Engineer: The target is a Nif11 domain-containing protein from Cyanobacteriota, possibly a single domain of it: MLELKSRQLDQSEEETATEASEADLQQRVEELQRADRSLYNLMGMEVWAIAKTMDDIYPGFWHQFMENRRIACKQFMQEKRQAHRSQD

The starting design is a 93-residue minibinder: STAALMGLTPEQRRRRARMYRLFIFFLQHFLRTERRYVEDEEKRRAMVRILELNIERARAAIEYLRAPEPDEEILRRIDDLEGRIREATERAR

The predicted pose of the binder on its target:
């Protein structure tokens, strides 16, 4: 018997953008990058335009945003590697 | 610009709609987590408004991509939202 019991059976219908964690967001972005590089780049351009607009209004915002995202991304990758390396 | 929504194959439309759902997810996360770093209330409200308009623009883009036929009324809504975003941005600067 597989032990692949999905733990998220109840809330997987529509990802109404609720309180998904930063790690969940990063995983979705990485899946897009693997599946469609040009679409990943398009999304990046959309995000960059937002960040630049915010930085024009509130200088320094972009730096803080990128730091927060980089830190969360690192933590997600480290956690995923350790979970994968354990007996399962 | 609505030009990015035109001339797409059915498969491209589906993939782009999925990308905009991810973009909305990102903006909503941004609203929850990043606005607290903006201490100026006037600027914070302007930033929130601009993000909300961008979410609505992305939703309209998804609606257009999913429509069985090109719907010019949805394109007008996207154009209107883009204009409102520009106006809100200029006012906040």
């Amino acid at each position: 018997m597989l032990e692949l019991k999905s733990r998220q059976l109840d809330q997987s219908e529509e990802e109404t953008a609720t309180e998904a964690s930063e790690a969940d967001l990063q995983q979705r972005v990485e899946e897009l990058q693997r599946a469609d590089r040009s679409l990943y780049n398009l999304m990046g351009m959309e995000v960059w335009a937002i960040a630049k607009t915010m930085d024009d209004i509130y200088p320094g915002f972009w730096h803080q945003f990128m730091e927060n995202r980089r830190i969360a991304c690192k933590q997600f990758m480290q956690e995923k590697r350790q979970a994968h390396r354990s007996q399962d | 610009s609505t030009a990015a929504l035109m001339g797409l194959t059915p498969e491209q439309r589906r993939r782009r709609a999925r990308m905009y759902r991810l973009f909305i997810f990102f903006l909503q996360h941004f609203l929850r987590t990043e606005r607290r770093y903006v201490e100026d209330e006037e600027k914070r409200r302007a930033m929130v408004r601009i993000l909300e308009l961008n979410i609505e623009r992305a939703r309209a883009a998804i609606e257009y991509l999913r429509a069985p036929e090109p719907d010019e009324e949805i394109l007008r809504r996207i154009d209107d939202l883009e204009g409102r975003i520009r106006e809100a941005t200029e006012r906040a600067r």

How does it sit on the target?

Analyst: Every structure and every shift in binding here is a computed prediction, with no measurement to confirm it. The binder has three helices. The first lays Met19, Leu22, Phe23, Phe25, Phe26, Leu27 and Phe30 against a largely hydrophobic, helical face of the target. The second covers the target's Ile50, Met54 and Ile57, and the third reaches its Thr53, Asp56 and Ile57.

Engineer: The first round puts phenylalanine in place of Arg16, in the binder's first helix. What happens?

Analyst: The variant is expected to be a far weaker binder. Arg16 rests against the target's Leu39 and Leu42, whereas the phenylalanine version cannot be placed reliably on the target. Arginine's flexible hydrocarbon stem may fit along those leucines in a way a rigid ring cannot.

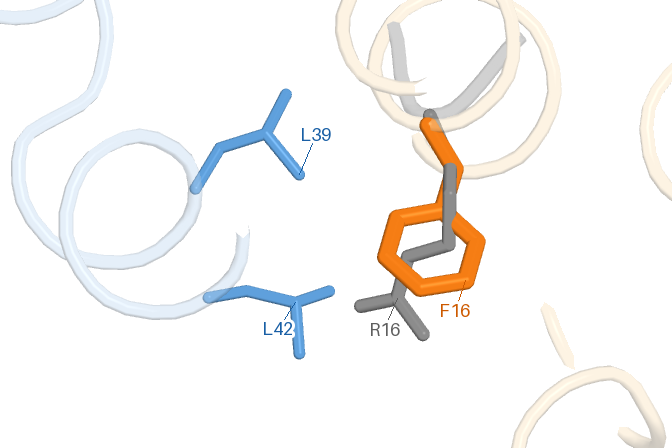
Phenylalanine (orange) in place of Arg16 (gray), overlaid on the earlier pose, with the target's Leu39 and Leu42 in blue. These views use one predicted model apiece and draw its polar contacts as dashes; a bond that most other predictions lack is treated as absent in the text.

Engineer: What about leucine in place of Thr89, in the third helix?

Analyst: A weaker binder is expected. Threonine lies against the target's Thr53, and with leucine the binding arrangement becomes uncertain. A small, partly polar side chain may be the better match for that similar neighbor.

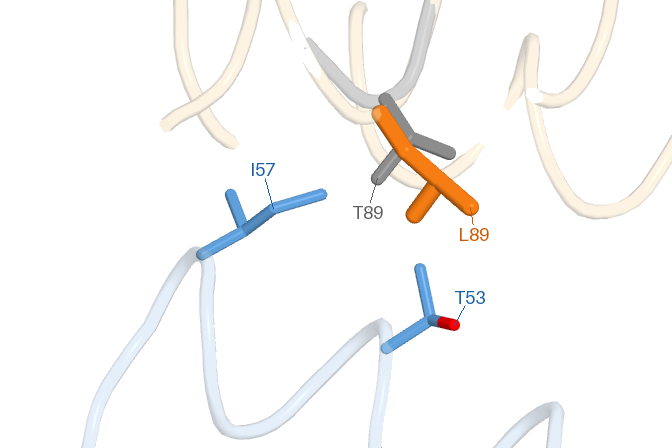
Leucine in place of Thr89, on the earlier pose, with target Thr53 and Ile57.

Engineer: And glutamate in place of Gln28, in the first helix?

Analyst: That is also expected to be a weaker binder. Gln28 has no consistent partner on the target, and the variant yields no dependable complex. The change adds a negative charge, but the contacts do not explain the loss.

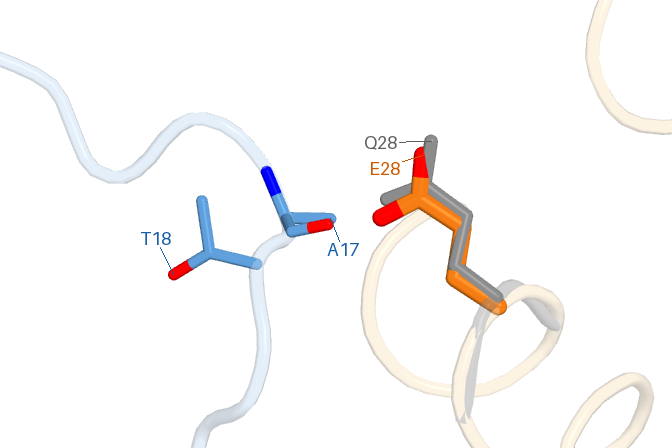
Glutamate in place of Gln28, on the earlier pose, with target Ala17 and Thr18.

Engineer: How does leucine in place of Arg15 fare, in the same helix?

Analyst: The prediction is a weaker binder. Arg15 forms a salt bridge with the target's Asp36, which uncharged leucine cannot do. Losing that pairing is the likely cost, although the variant's placement is unresolved.

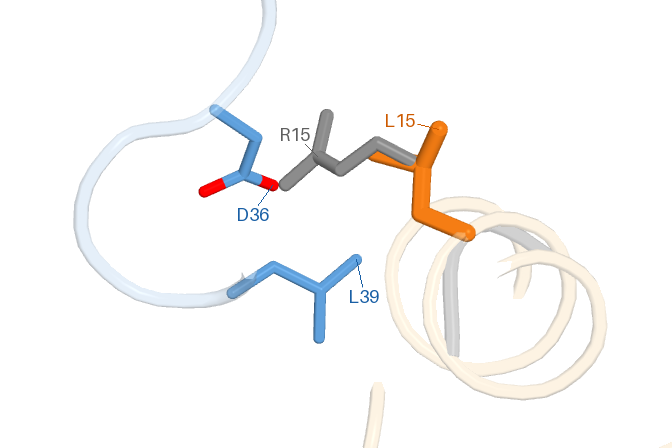
Leucine in place of Arg15, on the earlier pose, with target Asp36 and Leu39.

Engineer: Next is leucine in place of Val38, in the loop after the first helix.

Analyst: It is expected to make a weaker binder. Valine nestles against the target's Tyr58, and no clear binding mode emerges with leucine. Both are hydrophobic, so the difficulty may be leucine's extra length or different branching.

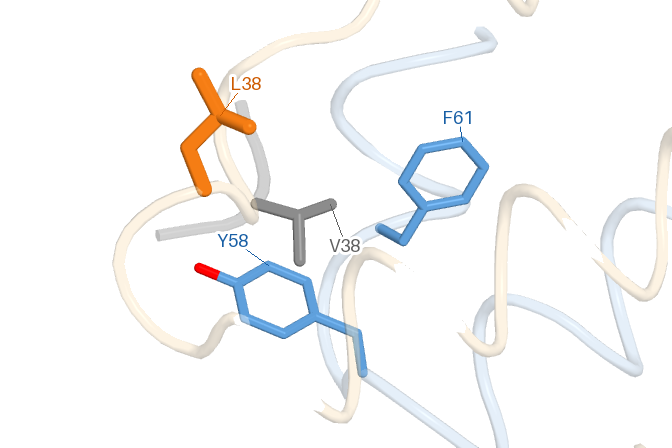
Leucine in place of Val38, on the earlier pose, with target Tyr58 and Phe61.

Engineer: What does histidine in place of Asn54 do, in the second helix?

Analyst: Again the expectation is a weaker binder. Asn54 sits against the target's Ile50, where a bulkier ring may be hard to accommodate. The modelled complex is too uncertain to show what histidine touches.

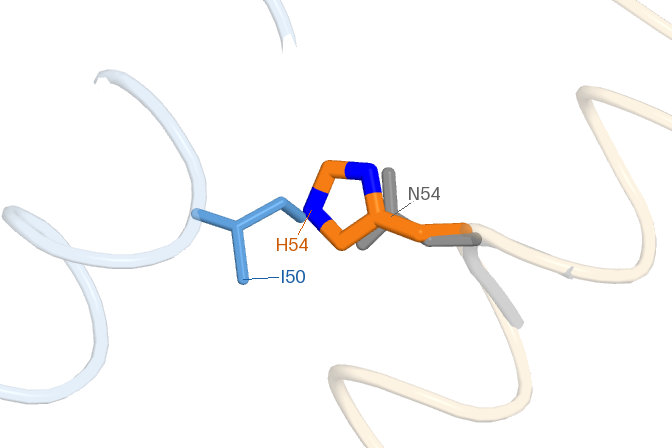
Histidine in place of Asn54, on the earlier pose, with target Ile50.

Engineer: Back in the first helix, what about tyrosine in place of Phe30?

Analyst: This one is expected to be a much weaker binder. Phe30 meets the target's aromatic Phe61 and Phe65, and the variant has no trustworthy fit. Tyrosine adds only a hydroxyl, which suggests that this nonpolar patch lacks the room or a hydrogen-bond partner for it.

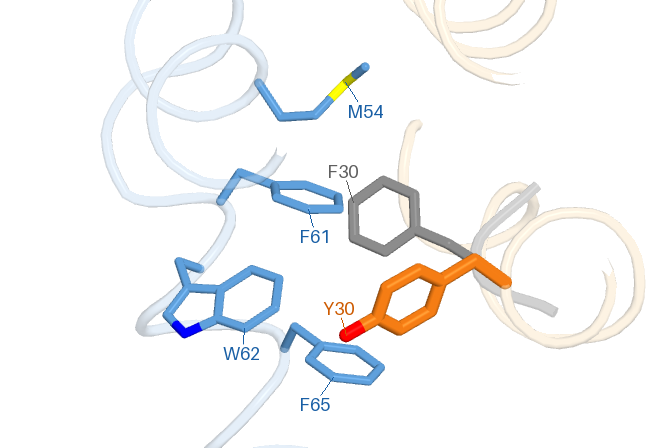
Tyrosine in place of Phe30, with target Met54, Phe61, Trp62 and Phe65.

Engineer: And glutamate in place of Phe25, also in the first helix?

Analyst: It is expected to be a far stronger binder than the starting design, which has led up to here. Phenylalanine lies against the target's Ala17 and Leu25, while glutamate forms a salt bridge with its Arg28. That charge pairing plausibly drives the gain. Elsewhere, the binder's Glu34 no longer sits near the like-charged target Glu22, which may help too. Binder His29 loses its hydrogen bond to that same Glu22, and binder Met47 leaves target Ile57. Glu25 is carried forward in the best design so far.

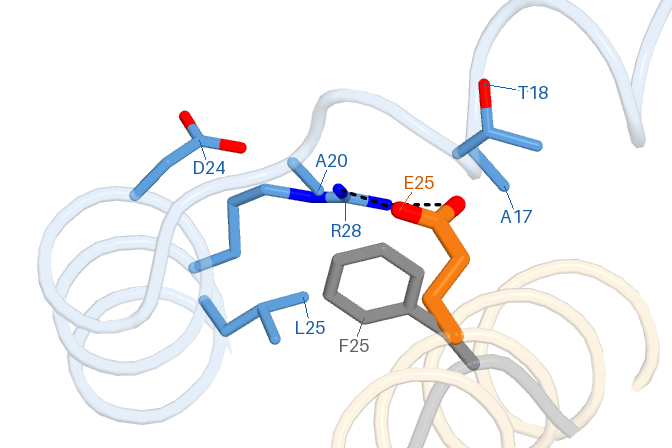
Glutamate in place of Phe25, with target residues including Ala17, Leu25 and Arg28.

Engineer: On that design, what comes of alanine in place of His29, one helical turn along?

Analyst: A weaker binder is predicted. Histidine leans on the target's Glu22 and Leu25, and alanine holds no lasting contact, probably because it is too short. New contacts elsewhere, including binder Phe30 against target Ile50, apparently do not compensate.

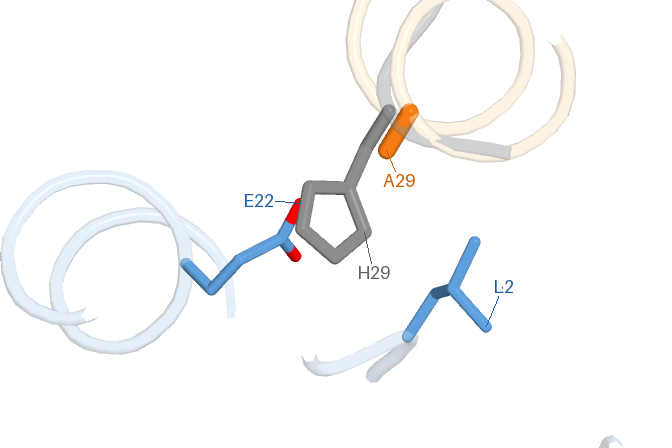
Alanine in place of His29, the old binder overlaid on the new pose, with target Leu2 and Glu22.

Engineer: How about lysine in place of Asp40, in the loop before the second helix?

Analyst: Binding is expected to stay about the same. Neither side chain engages the target steadily, which may be why reversing the charge matters so little. A salt bridge appears between binder Arg32 and target Glu19 without evident benefit, and Asp40 stays.

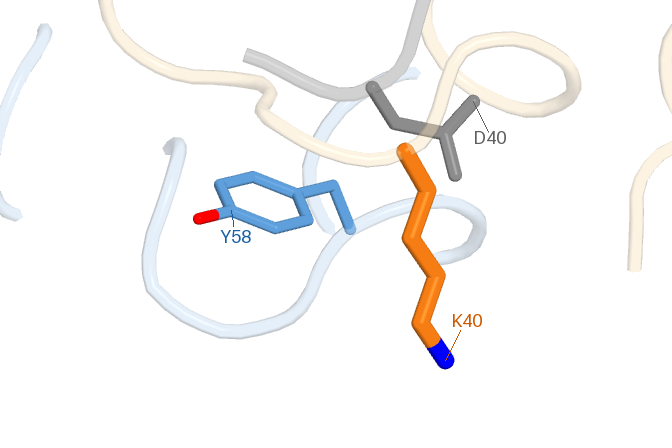
Lysine in place of Asp40, with target Tyr58.

Engineer: The next round has asparagine in place of Phe26, in the first helix.

Analyst: That variant is expected to be a far weaker binder. In the best design so far, Phe26 only grazes the target's Leu25 and Met43, yet with asparagine no convincing complex forms. A polar amide probably suits these greasy surroundings poorly.

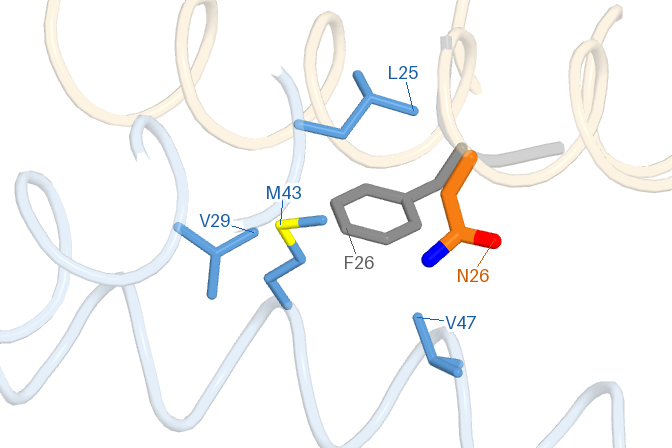
Asparagine in place of Phe26, on the earlier pose, with target Leu25, Val29, Met43 and Val47.

Engineer: And alanine in place of Phe26?

Analyst: Here too a much weaker binder is expected. The ring's light contacts give way to an unsettled placement. Since alanine is nonpolar, polarity alone cannot explain both results, and the position seems to need some hydrophobic bulk.

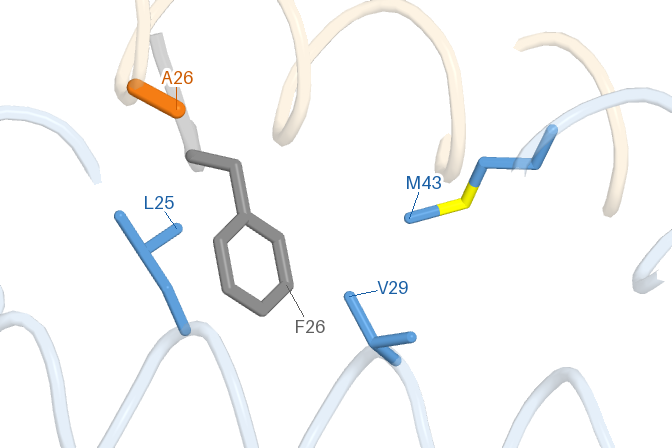
Alanine in place of Phe26, with target Leu25, Val29 and Met43.

Engineer: What about isoleucine in place of Ala46, in the second helix?

Analyst: The change is predicted to give a weaker binder. Alanine has no regular contact with the target, and isoleucine merely brushes its Ile57. The added bulk gains little packing, though the contacts do not show why it hurts.

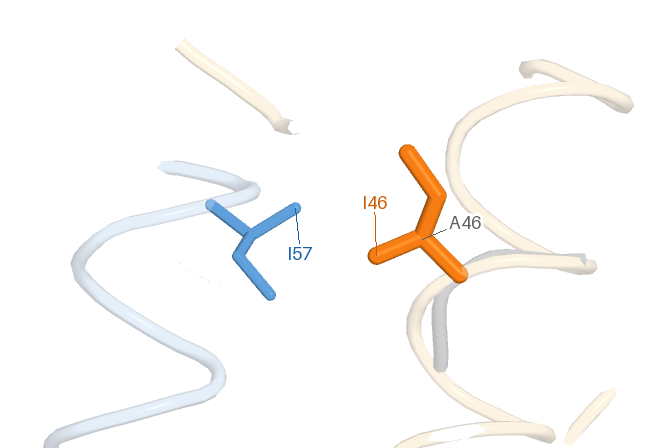
Isoleucine in place of Ala46, with target Ile57.

Engineer: Now two changes together: asparagine in place of Phe23 in the first helix, and alanine in place of Lys43 in the second.

Analyst: Together they are expected to produce a far weaker binder. Phe23 presses against the target's Glu46, Val47 and Ile50, while Lys43 lies along target Ile57 and hydrogen-bonds to its backbone. The variant cannot be positioned with any certainty. Losing either the ring's packing or the lysine's reach could be costly, and this round cannot separate them.

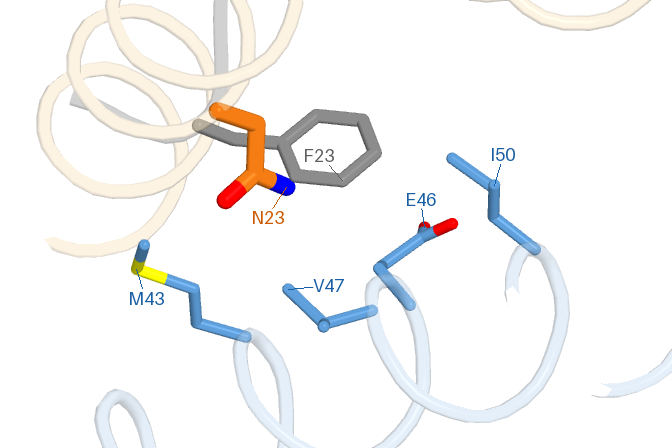
Asparagine in place of Phe23, on the earlier pose, with target Met43, Glu46, Val47 and Ile50.

Engineer: What happens with isoleucine in place of Phe26?

Analyst: This is expected to be a stronger binder. Where phenylalanine skims the target's Leu25 and Met43, isoleucine settles against its Met43, Val47 and Ile71. The binder shifts, bringing its Phe23 onto target Met43, its Phe30 onto target Val47 and its Met47 back onto target Ile57, while its Tyr20 gives up a hydrogen bond to target Glu46. A branched side chain may supply the hydrophobic bulk that alanine and asparagine lack while seating better than a flat ring. Ile26 joins Glu25 in the best design so far.

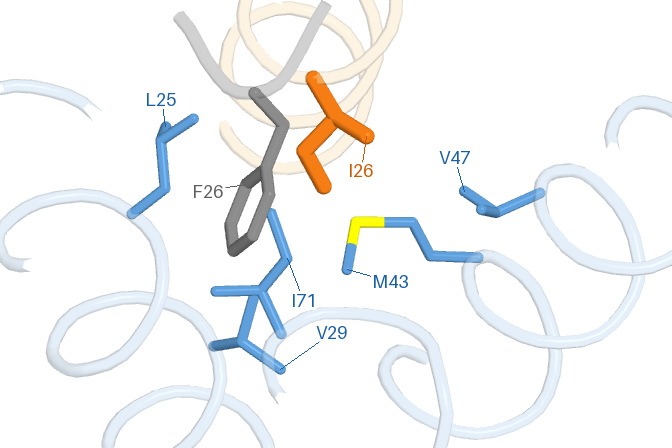
Isoleucine in place of Phe26, with target Leu25, Val29, Met43, Val47 and Ile71.

Engineer: What about valine in place of Glu34 together with asparagine in place of Tyr37, late in the first helix?

Analyst: A stronger binder is expected from the pair. Valine, like the glutamate, makes only glancing contact with the target's Phe61. Tyr37 rests on target Gln64 and has a backbone hydrogen bond to target Tyr58, whereas asparagine just reaches Tyr58. The binder's Phe30 gains target Ala51, but its Lys43 loses the hydrogen bond to target Ile57 and its Thr89 leaves target Thr53. Removing a charge beside an aromatic ring might help, but the contacts give no clear explanation, and neither change can be credited alone. Both are carried forward.

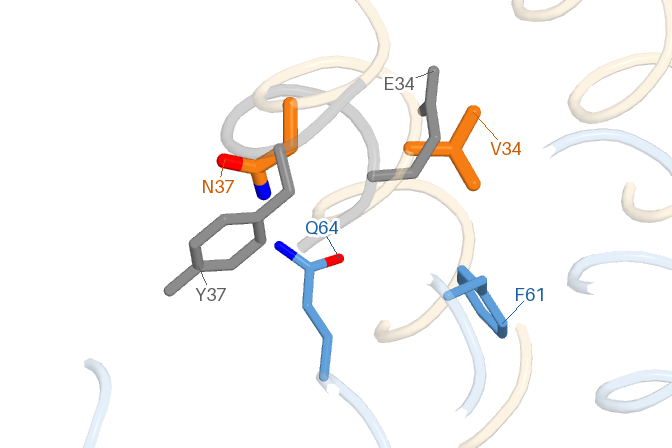
Valine in place of Glu34 and asparagine in place of Tyr37, with target Phe61 and Gln64.

Engineer: And glutamine in place of Arg36, in that same stretch?

Analyst: The variant is expected to be about as strong a binder. Neither residue keeps a partner on the target, so the charge seems to matter little. The best design so far retains Arg36.

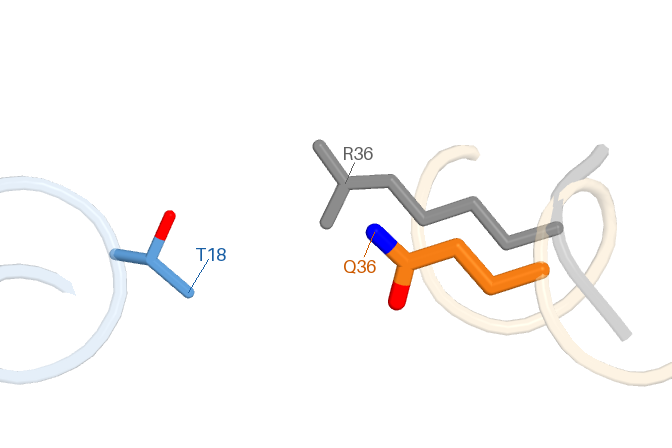
Glutamine in place of Arg36, with target Thr18.

Engineer: How does leucine in place of Met47 do, in the second helix?

Analyst: Predicted binding is essentially unchanged. Methionine spans the target's Met54, Ile57, Tyr58 and Phe61, and leucine keeps only Met54 and Ile57. Nearby, binder Val34 closes onto target Phe61, and binder Lys43 meets target Tyr58 and regains its hydrogen bond, while the binder's Phe30 and Ile50 lose some packing. These gains and losses may cancel. Met47 stays.

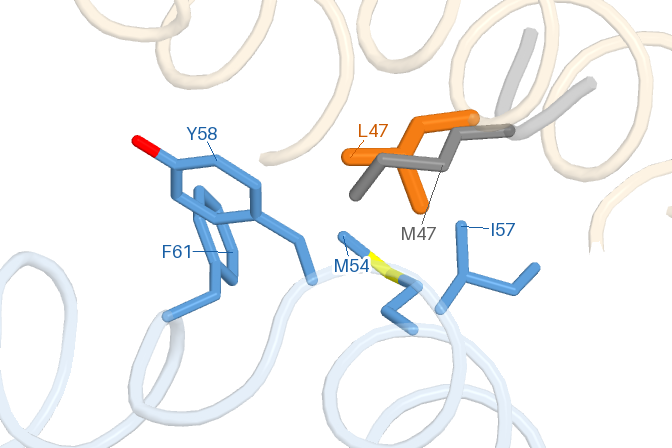
Leucine in place of Met47, with target Met54, Ile57, Tyr58 and Phe61.

Engineer: What about phenylalanine in place of Ile26, in the first helix?

Analyst: Restoring the ring is expected to give a weaker binder. It keeps the target's Met43 and Val47 but trades Ile71 for Val29. Added contacts elsewhere, with target Phe61 and Trp62, do not rescue it. This supports the inference that isoleucine's shape suits the site better, and Ile26 is kept.

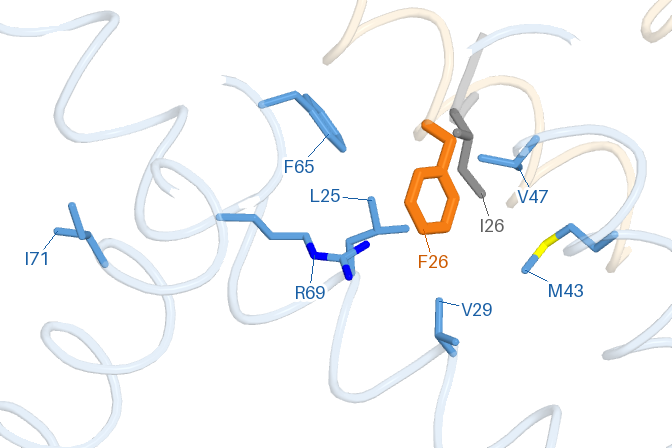
Phenylalanine in place of Ile26, with target residues including Val29, Met43, Val47 and Ile71.

Engineer: Which design is best overall?

Analyst: The one with glutamate in place of Phe25, isoleucine in place of Phe26, valine in place of Glu34 and asparagine in place of Tyr37. It is expected to be a far stronger binder than the start, and its interface is modelled with confidence. Its sequence is: STAALMGLTPEQRRRRARMYRLFIEILQHFLRTVRRNVEDEEKRRAMVRILELNIERARAAIEYLRAPEPDEEILRRIDDLEGRIREATERAR

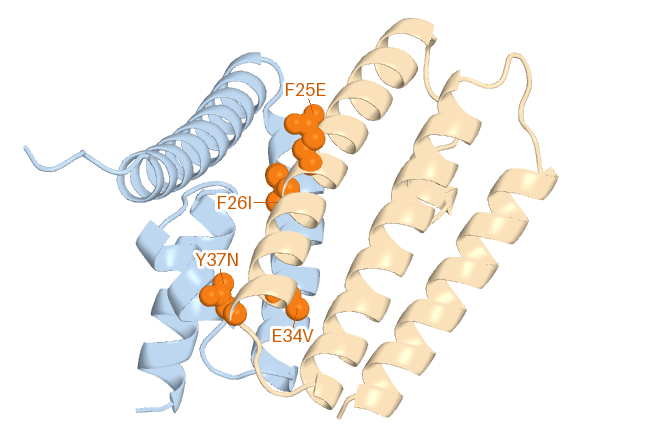
The whole final complex, with the target pale blue, the binder pale orange and the side chains that differ from the start as orange spheres.

Engineer: So what does this target want from a binder?

Analyst: The predictions favor a hydrophobic stripe along the binder's first helix, made of Met19, Leu22, Phe23, Ile26, Leu27 and Phe30, covering the target around Met43, Val47, Ile50 and Phe61. Position 26 does best with a branched hydrophobic side chain, among those tried, and position 30 prefers phenylalanine to tyrosine. The second helix extends that surface over the target's Met54 and Ile57, with methionine or leucine serving at binder position 47.

Around this core they favor complementary charges: binder Arg15 with target Asp36, binder Glu25 with target Arg28 and, though never varied, binder Arg57 with target Glu46. They also favor keeping the binder's Arg16 and His29, and taking Val34 and Asn37 as a pair.

On the binder, they argue against a small or polar residue at 26, phenylalanine at 16 or 25, and removing Phe23 and Lys43 together. They also warn against adding bulk for its own sake, since the larger side chains tried at 38, 46, 54 and 89 are all expected to make weaker binders.